# A minibinder for a STAS/SEC14 domain-containing protein from Chloroflexota

Target, the Chloroflexota STAS/SEC14 domain-containing protein: MAYIEQNWLDDGRIVIYRLSSVMEKTWDEWGRMVMENLEKWPDDQPYLAVHELNAKGVGLTYAHSNHYDVFKVAITPRNQQEFEEMLESRPSLYVRLAIIVSRELSGQVIFKKAIQLQNEDPDARVIGKVFYDEDAGINWLRGFLAD

Starting minibinder: SKEEEEEKEFKEAIEERLHELIKVLSEIDNAEEWTEDVLERFLEKLRKLYKKLKELKEKYPGKFPELQKKVRFLILVIEDIIEELEEQLEEVRQ

A model of the two together, with the target as the first chain:
């Protein structure tokens, strides 16, 4: 039974992750999928991902499971060190994340704050942005496909 | 050691505050009507929790930087929620 779906857009240039469960094991599986895709991602292309995190209670589950390092929204807490090491070894790789949140106050506030803190470093290669509408997030990501 | 005991106490206090925050946010998410009385009740709970987190942060000044980051995040989240609810309360009162 799959609690996470992954879909591909624009000839494999954009990946979409859709979480259908708020269980903590789902977050571990999601982190593994992200790291697998990043390992295979071409160095000369930005990593462009949509994270569908608008299921009920997902923001609260994120806050709870992320109690150790809540400032990183790109990857789950369990993969954080692996992700940072990967970025250091691949200086040309940039990450752009469209985070699709629910209108529940918990979901939008938690993820907006997490993204704000992640983006505080203007030279950071990982930049996220919050949307309520998936199409708006996809359109934002398509802006990075130039050339 | 004394430092290990303090770290354990800090972790436990953070978990207690996080549980309290999760409970309040669940109540907010499930509220069917955002009346003045309901909003004031949510704000009272959040302001009390905010004060507890501020006190927790000051109990271990300059210690346990990763745990302090967690407390800072919770404080910032609560501040944003309070601001949003205060805006909603002002709208209801108009």
């Amino acid at each position: 039974m799959a609690y996470i779906e992954q879909n591909w857009l624009d000839d494999g240039r954009i990946v979409i992750y859709r979480l259908s469960s708020v269980m903590e094991k789902t977050w571990d599986e999601w982190g593994r999928m992200v790291m697998e895709n990043l390992e295979k991602w071409p160095d000369d292309q930005p990593y462009l991902a949509v994270h569908e995190l608008n299921a009920k209670g997902v923001g609260l589950t994120y806050a709870h499971s992320n109690h150790y390092d809540v400032f990183k929204v790109a990857i789950t807490p369990r993969n954080q060190q692996e992700f940072e090491e990967m970025l250091e070894s691949r200086p040309s790789l940039y990450v752009r994340l469209a985070i699709i949140v629910s209108r529940e106050l918990s979901g939008q506030v938690i993820f907006k704050k997490a993204i704000q803190l992640q983006n505080e470093d203007p030279d950071a290669r990982v930049i996220g942005k919050v949307f309520y509408d998936e199409d708006a997030g996809i359109n934002w990501l398509r802006g990075f496909l130039a050339d | 050691s004394k430092e290990e005991e303090e770290e354990k106490e800090f972790k436990e206090a953070i978990e207690e505050r996080l549980h309290e925050l999760i409970k309040v946010l669940s109540e907010i998410d499930n509220a069917e009507e955002w009346t003045e009385d309901v909003l004031e009740r949510f704000l009272e709970k959040l302001r009390k929790l905010y004060k507890k987190l501020k006190e927790l942060k000051e109990k271990y000044p300059g210690k346990f930087p990763e745990l302090q980051k967690k407390v800072r995040f919770l404080i910032l989240v609560i501040e944003d929620i309070i601001e949003e609810l205060e805006e909603q309360l002002e709208e209801v009162r108009q």

Every structure and outcome here came from a model's prediction, and none from a laboratory measurement.

## Binder helices 1 and 3 against the target's K113 and L60

Trial 1 made the change D80I on the template, the best design so far, which at this point was the starting sequence. D80, in binder helix 3, formed a salt bridge with the target's K113. The variant ranked far lower, and the model could not place it on the target with confidence. Isoleucine cannot pair with a lysine's charge, so the salt bridge was probably an important anchor.

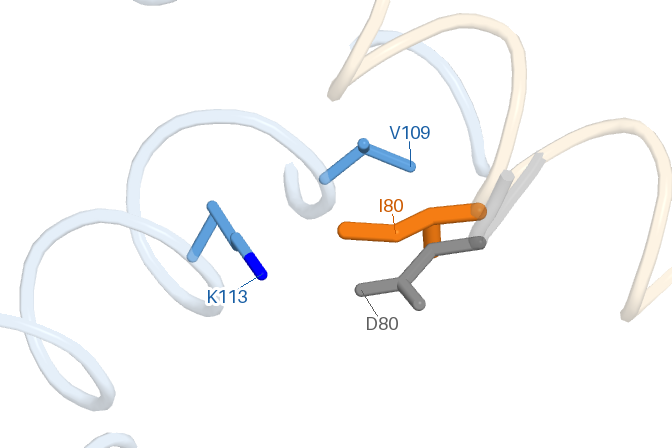
D80I beside the target's V109 and K113, with the old side chain in gray, the new one in orange and target residues in blue. Here and below, any dashes link polar atoms that lie close in one sampled model; the text goes by what most predictions agree on, which may be fewer bonds.

Trial 2 combined L25Q+E66K. L25, in helix 1, lay against the target's L60 and S106, while E66, in helix 3, only grazed the target's Y68. The modelled interface deteriorated sharply, leaving no reliable binding arrangement. A polar amide in place of a packed leucine is a plausible cause, but the charge reversal was not tested separately.

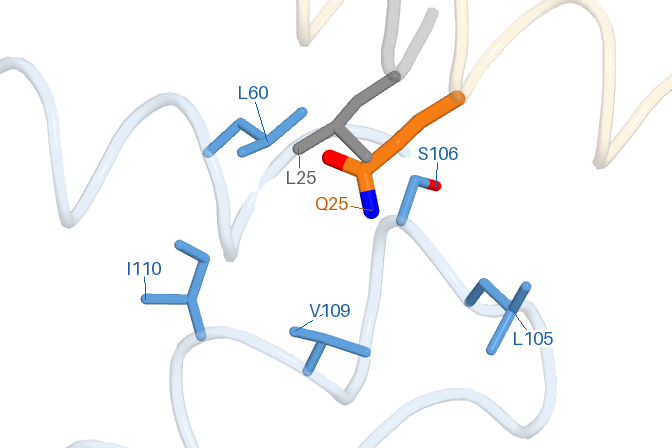
L25Q with the target's L60, L105, S106, V109 and I110.

In trial 3, I22L+E84S altered both helices. I22 had rested on the target's L60, and E84 on its L105. This pair was predicted to bind more weakly. L22 kept L60 and added the target's H64, and binder L18 picked up the target's Y68, but S84 hardly reached L105. Serine may have been too short to cover that leucine, although this trial alone could not separate the two changes.

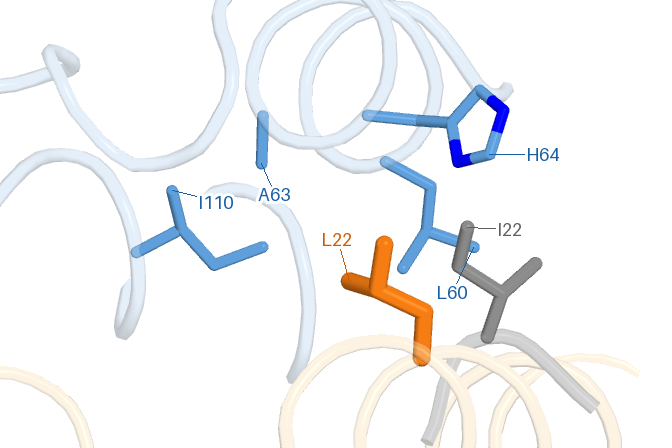
I22L among the target's L60, A63, H64 and I110.

## Binder helix 3, from the target's H67 loop to V109

Trial 4 introduced K70A+L76F. Binder K70 had leaned on the target's H67 and made hydrogen bonds to the backbone of its A63, N66 and H67. Binder L76 had lain along the target's K113. The result ranked far below the template.

A70 now touched the target's Y68, as did binder K11, E15 and L67, and F76 met the target's K113 and L117. Meanwhile, binder I22 left the target's L60, and binder N30 lost its hydrogen bond to the target's K56. Such scattered differences suggest that the binder had shifted, and either change could have been responsible.

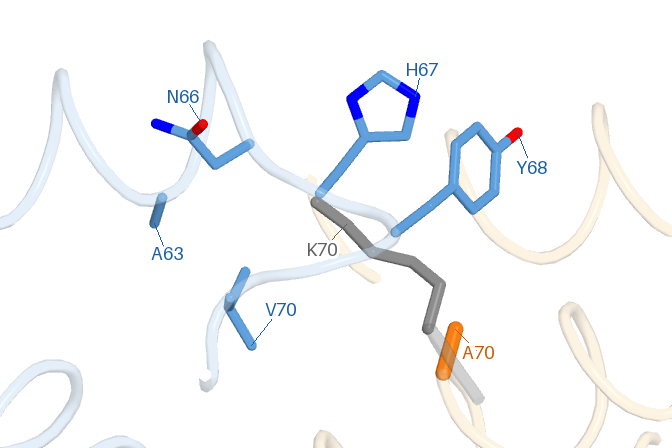
K70A next to the target's A63, N66, H67, Y68 and V70.

Trial 5 tested K69R, at a helix 3 position with no consistent contact to the target. The ranking was essentially unchanged. The arginine just brushed the target's F71, and N30's bond to the target's K56 disappeared. Exchanging one long, positive side chain for another at the margin probably altered little.

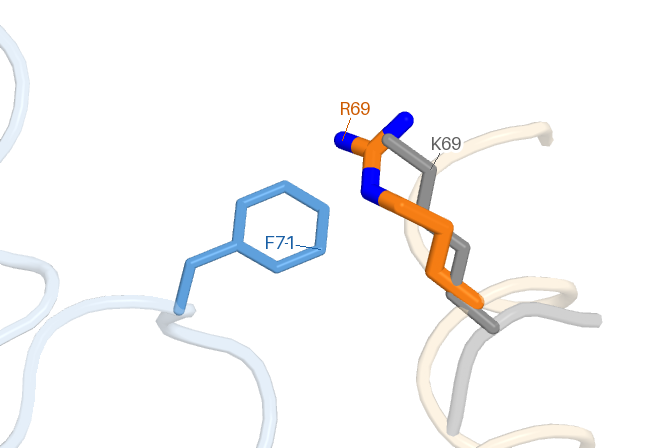
K69R near the target's F71.

Trial 6 paired L76A+I81R, replacing side chains that sat on the target's K113 and V109, respectively. The changes were expected to hurt severely, and no dependable complex emerged. Alanine removed most of one packing surface, while arginine brought a charge to a nonpolar contact. Either or both could explain the loss.

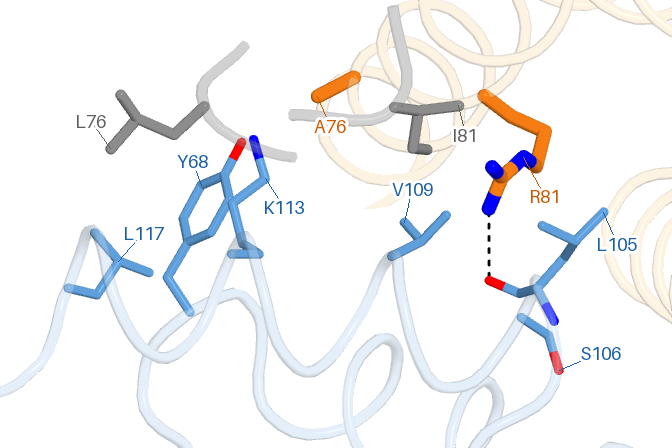
I81R and L76A with target residues including L105, V109, K113 and L117.

Trial 7 changed that leucine alone, with L76Q at its contact with the target's K113. The variant ranked about level with the template. Glutamine still lay against K113, and binder V77 gained the target's V109, while N30's hydrogen bond was absent. Position 76 apparently did not need a strictly hydrophobic residue, perhaps because its lysine partner has both a hydrocarbon stem and a charged tip.

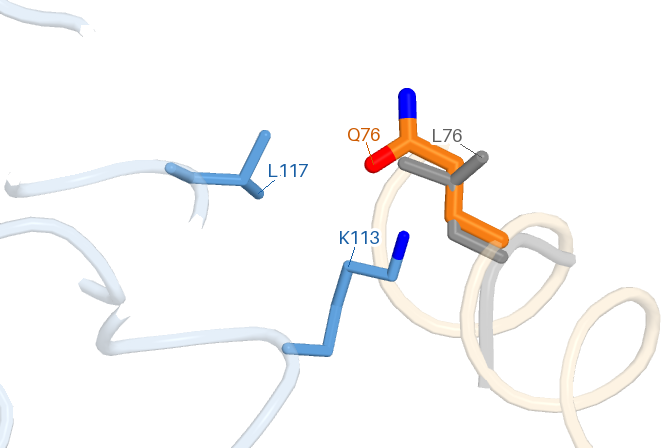
L76Q beside the target's K113 and L117.

In trial 8, K70Y replaced the lysine that touched the target's H67 and bonded to the nearby backbone. The modelled interface neither improved nor deteriorated appreciably. The tyrosine settled against the target's H67 and Y68, binder L67 also reached Y68, and V77 met the target's V109. N30's bond was again missing. The lysine's hydrogen bonds were thus replaceable, possibly because ring packing made up for them.

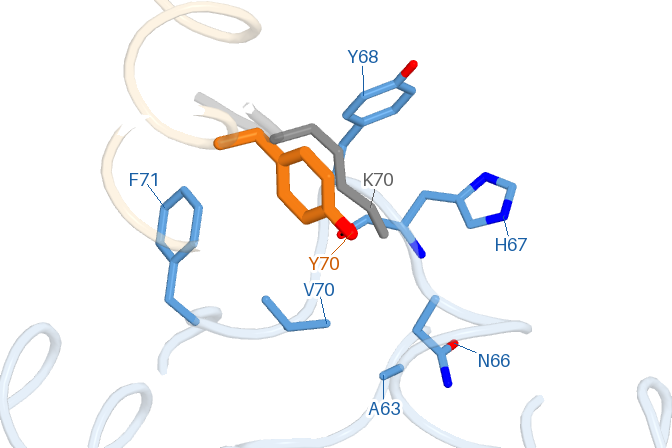
K70Y with the target's A63, N66, H67, Y68, V70 and F71.

## Binder helix 1 and the middle of helix 3

Trial 9 made N30E, in helix 1, where the asparagine had hydrogen-bonded to the target's K56. Predicted binding stayed about the same. Although glutamate could in principle pair with lysine, E30 found no lasting partner, while V77 picked up the target's V109. The bond to K56, which had also vanished in other level-ranking variants, probably contributed little.

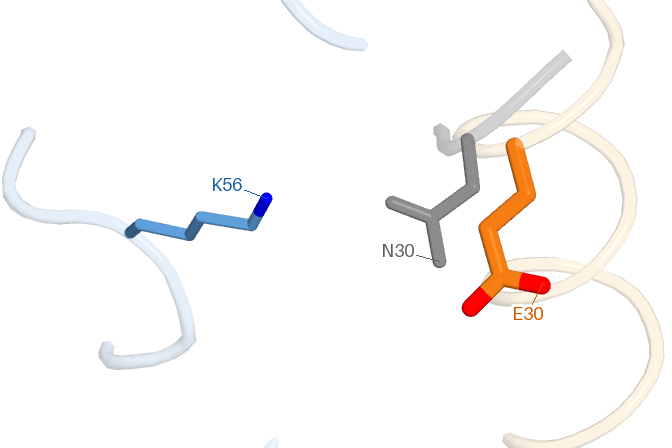
N30E near the target's K56.

Trial 10 took I22L by itself, at the binder's contact with the target's L60. It made no clear difference to the ranking. Leucine touched the target's L60, A63 and H64, so either of these similar hydrophobic side chains seemed to fit, and the wider contact brought no evident benefit. This pointed to E84S as the likelier source of the decline in trial 3.

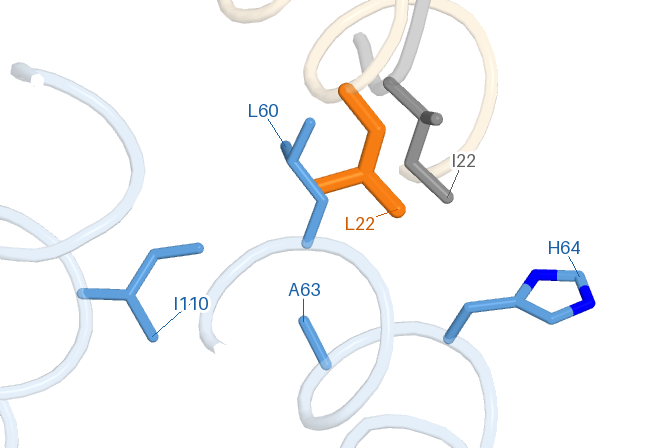
I22L against the target's L60, A63, H64 and I110.

Trial 11 returned to the leucine lying on the target's K113, with L76M. The variant was predicted to bind more weakly. Methionine kept K113 and extended to the target's L117, and N30's bond was lost. The contacts do not explain why methionine fared worse than glutamine, but they show that touching more of the target need not raise a design's rank.

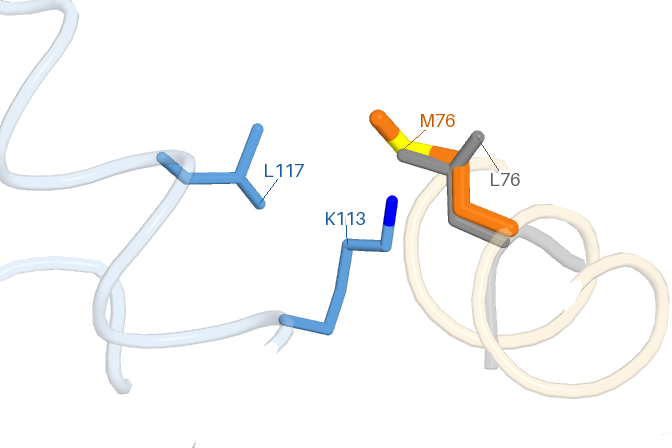
L76M with the target's K113 and L117.

Trial 12 made F73T. This helix 3 phenylalanine nestled among the target's F71, I110, K113, A114 and L117. The ranking fell steeply, and the binder's position on the target became uncertain. A small, partly polar threonine probably could not fill the largely hydrophobic hollow that the ring had occupied.

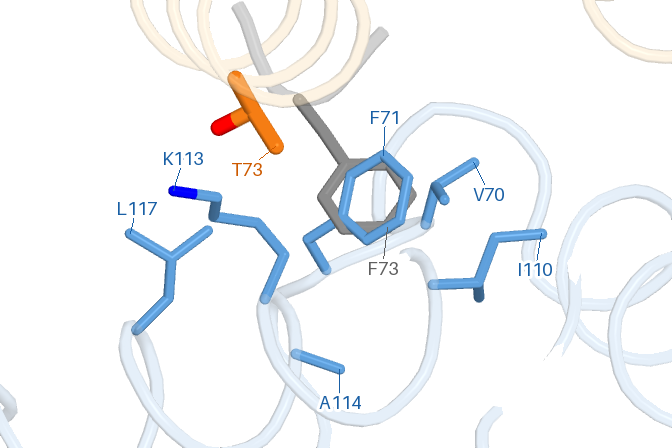
F73T amid the target's V70, F71, I110, K113, A114 and L117.

Trial 13 tried E15M, in helix 1, where the glutamate made only glancing contact with the target's H64 and H67. The change was expected neither to help nor to hurt. Methionine formed no persistent contact; elsewhere, V77 gained the target's V109 and N30 lost its bond. This position probably lay too far toward the edge for a hydrophobic side chain to matter.

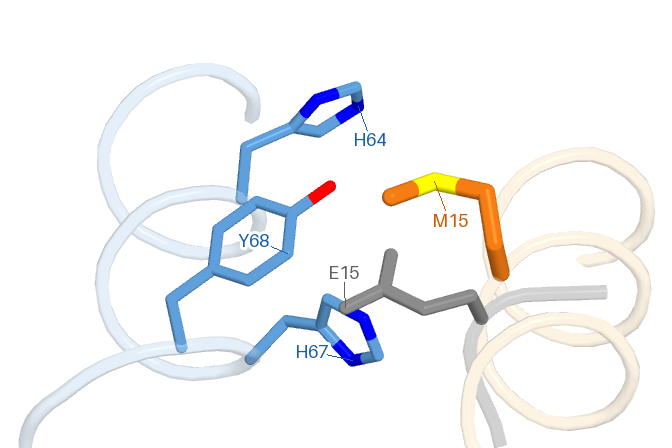
E15M near the target's H64, H67 and Y68.

Trial 14 joined S26K+F73M. S26, in helix 1, had no regular partner on the target, whereas F73 filled the hollow around the target's I110 and A114. The modelled interface deteriorated greatly.

M73 retained the target's F71 and L117 but lost I110, K113 and A114. K26 reached the target's L60, and other contacts rearranged, including a new salt bridge from binder K70 to the target's D69. Together with F73T, this suggested that the site favored a broad ring, though S26K may have shared the blame.

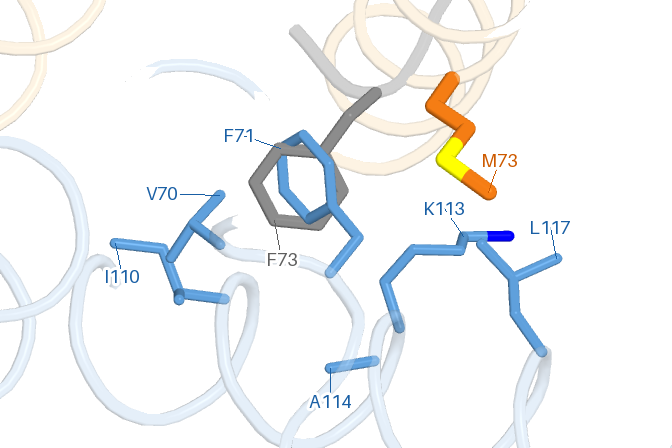
F73M with the target's V70, F71, I110, K113, A114 and L117.

In trial 15, L76Y put an aromatic ring where leucine had met the target's K113. The design ranked lower. Tyrosine touched the same lysine and gained nothing else, so the contacts offer no clear explanation. Its bulk may have been awkward here, which would also be consistent with the L76F pairing in trial 4.

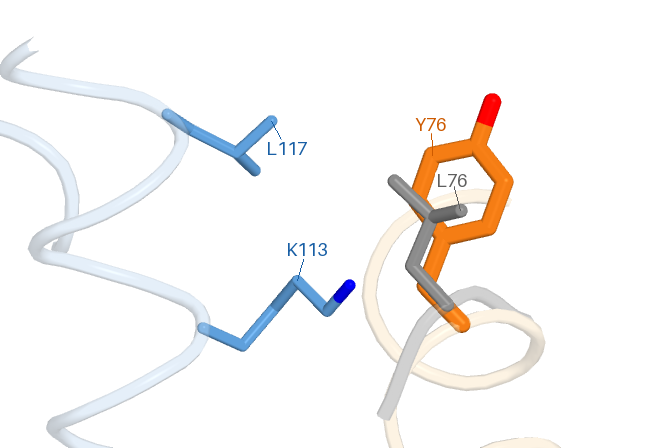
L76Y beside the target's K113 and L117.

## The target's L105 patch and H67 loop

Trial 16 reversed a charge with E84R, where the helix 3 glutamate had rested on the target's L105. The variant was predicted to bind much more tightly, and it became the new template.

R84 lay across the target's L105 and V109 and hydrogen-bonded to its Q108. Binder L18, L25 and V77 gained the target's H67, I110 and V109, respectively, while N30's bond was lost. Arginine's long stem probably covered the nonpolar patch while its tip reached a polar partner, a reach that serine had lacked. The gain came despite the target's positive K112 nearby, so charge matching alone would have been a poor guide.

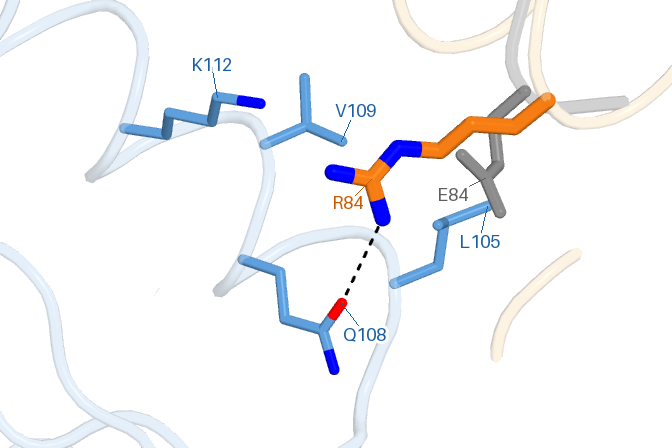
E84R with the target's L105, Q108, V109 and K112.

Trial 17 added I22L+K70F to the template carrying E84R. In that template, binder I22 touched the target's L60 and H64, and binder K70 lay against the target's Y68 and F71 while forming a salt bridge with its D69. The modelled interface improved, and both changes were kept.

L22 had the same partners as isoleucine. F70 gave up the salt bridge and lay against the target's H67, Y68 and V70, a ring-rich, partly nonpolar surface that plausibly suits phenylalanine. K70F is therefore the likelier contributor, but it was never tested alone, and both I22L and the similar K70Y had been neutral on the earlier template.

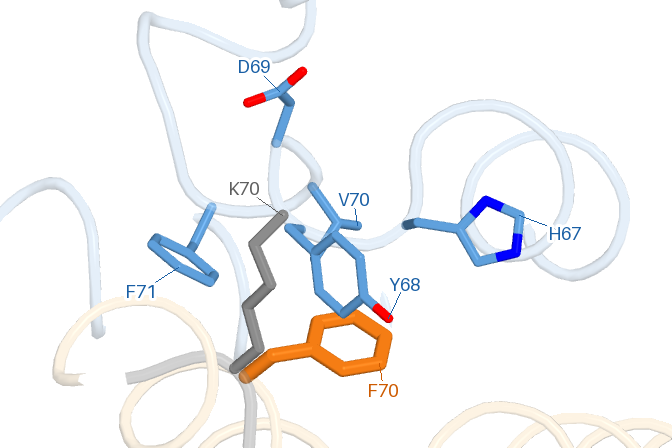
K70F with the target's H67, Y68, D69, V70 and F71.

## The complete interface

The best design carried I22L+K70F+E84R. It ranked far higher than the starting sequence, and its interface was predicted with confidence.

Final minibinder: SKEEEEEKEFKEAIEERLHELLKVLSEIDNAEEWTEDVLERFLEKLRKLYKKLKELKEKYPGKFPELQKFVRFLILVIEDIIERLEEQLEEVRQ

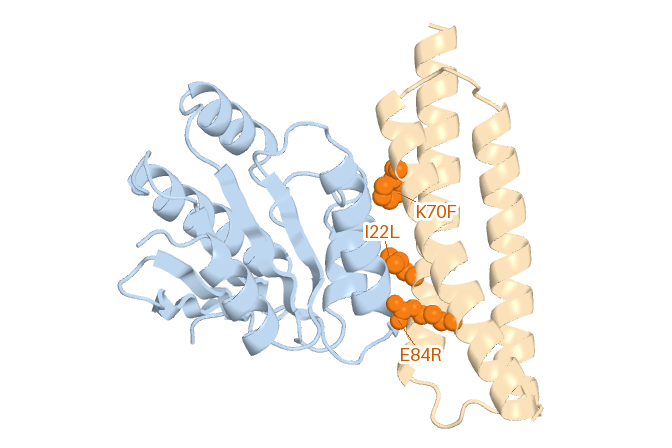
The whole final complex, with the target in pale blue, the binder in pale orange and the side chains that differ from the start as orange spheres.

## What the predictions favor against this target

The predictions favored an interface carried largely by binder helix 3. It called for phenylalanine at position 73, in the hollow by the target's I110, A114 and L117, and aspartate at 80 to pair with the target's K113. Arginine at 84, covering the target's L105 and V109 and bonding to Q108, gave the largest gain. At binder position 70, an aromatic ring was compatible with the target's H67 and Y68, and phenylalanine was part of a further improvement.

Around these, the favored design kept aliphatic packing: leucines at binder positions 22 and 25 on the target's L60, and V77 and I81 on its V109. The evidence for L25 and I81 came only from paired changes. Binder D29 also hydrogen-bonded to the target's S106 and the L105 backbone, but neither it nor V77 was varied. Binder positions 15, 30 and 69 tolerated the substitutions tried, and 76 accepted leucine or glutamine.

The predictions argued against shrinking the ring at 73, removing the acid at 80, or placing methionine or tyrosine at 76. With less certainty, they also disfavored a short side chain at 84 and polar or charged replacements at 25 and 81.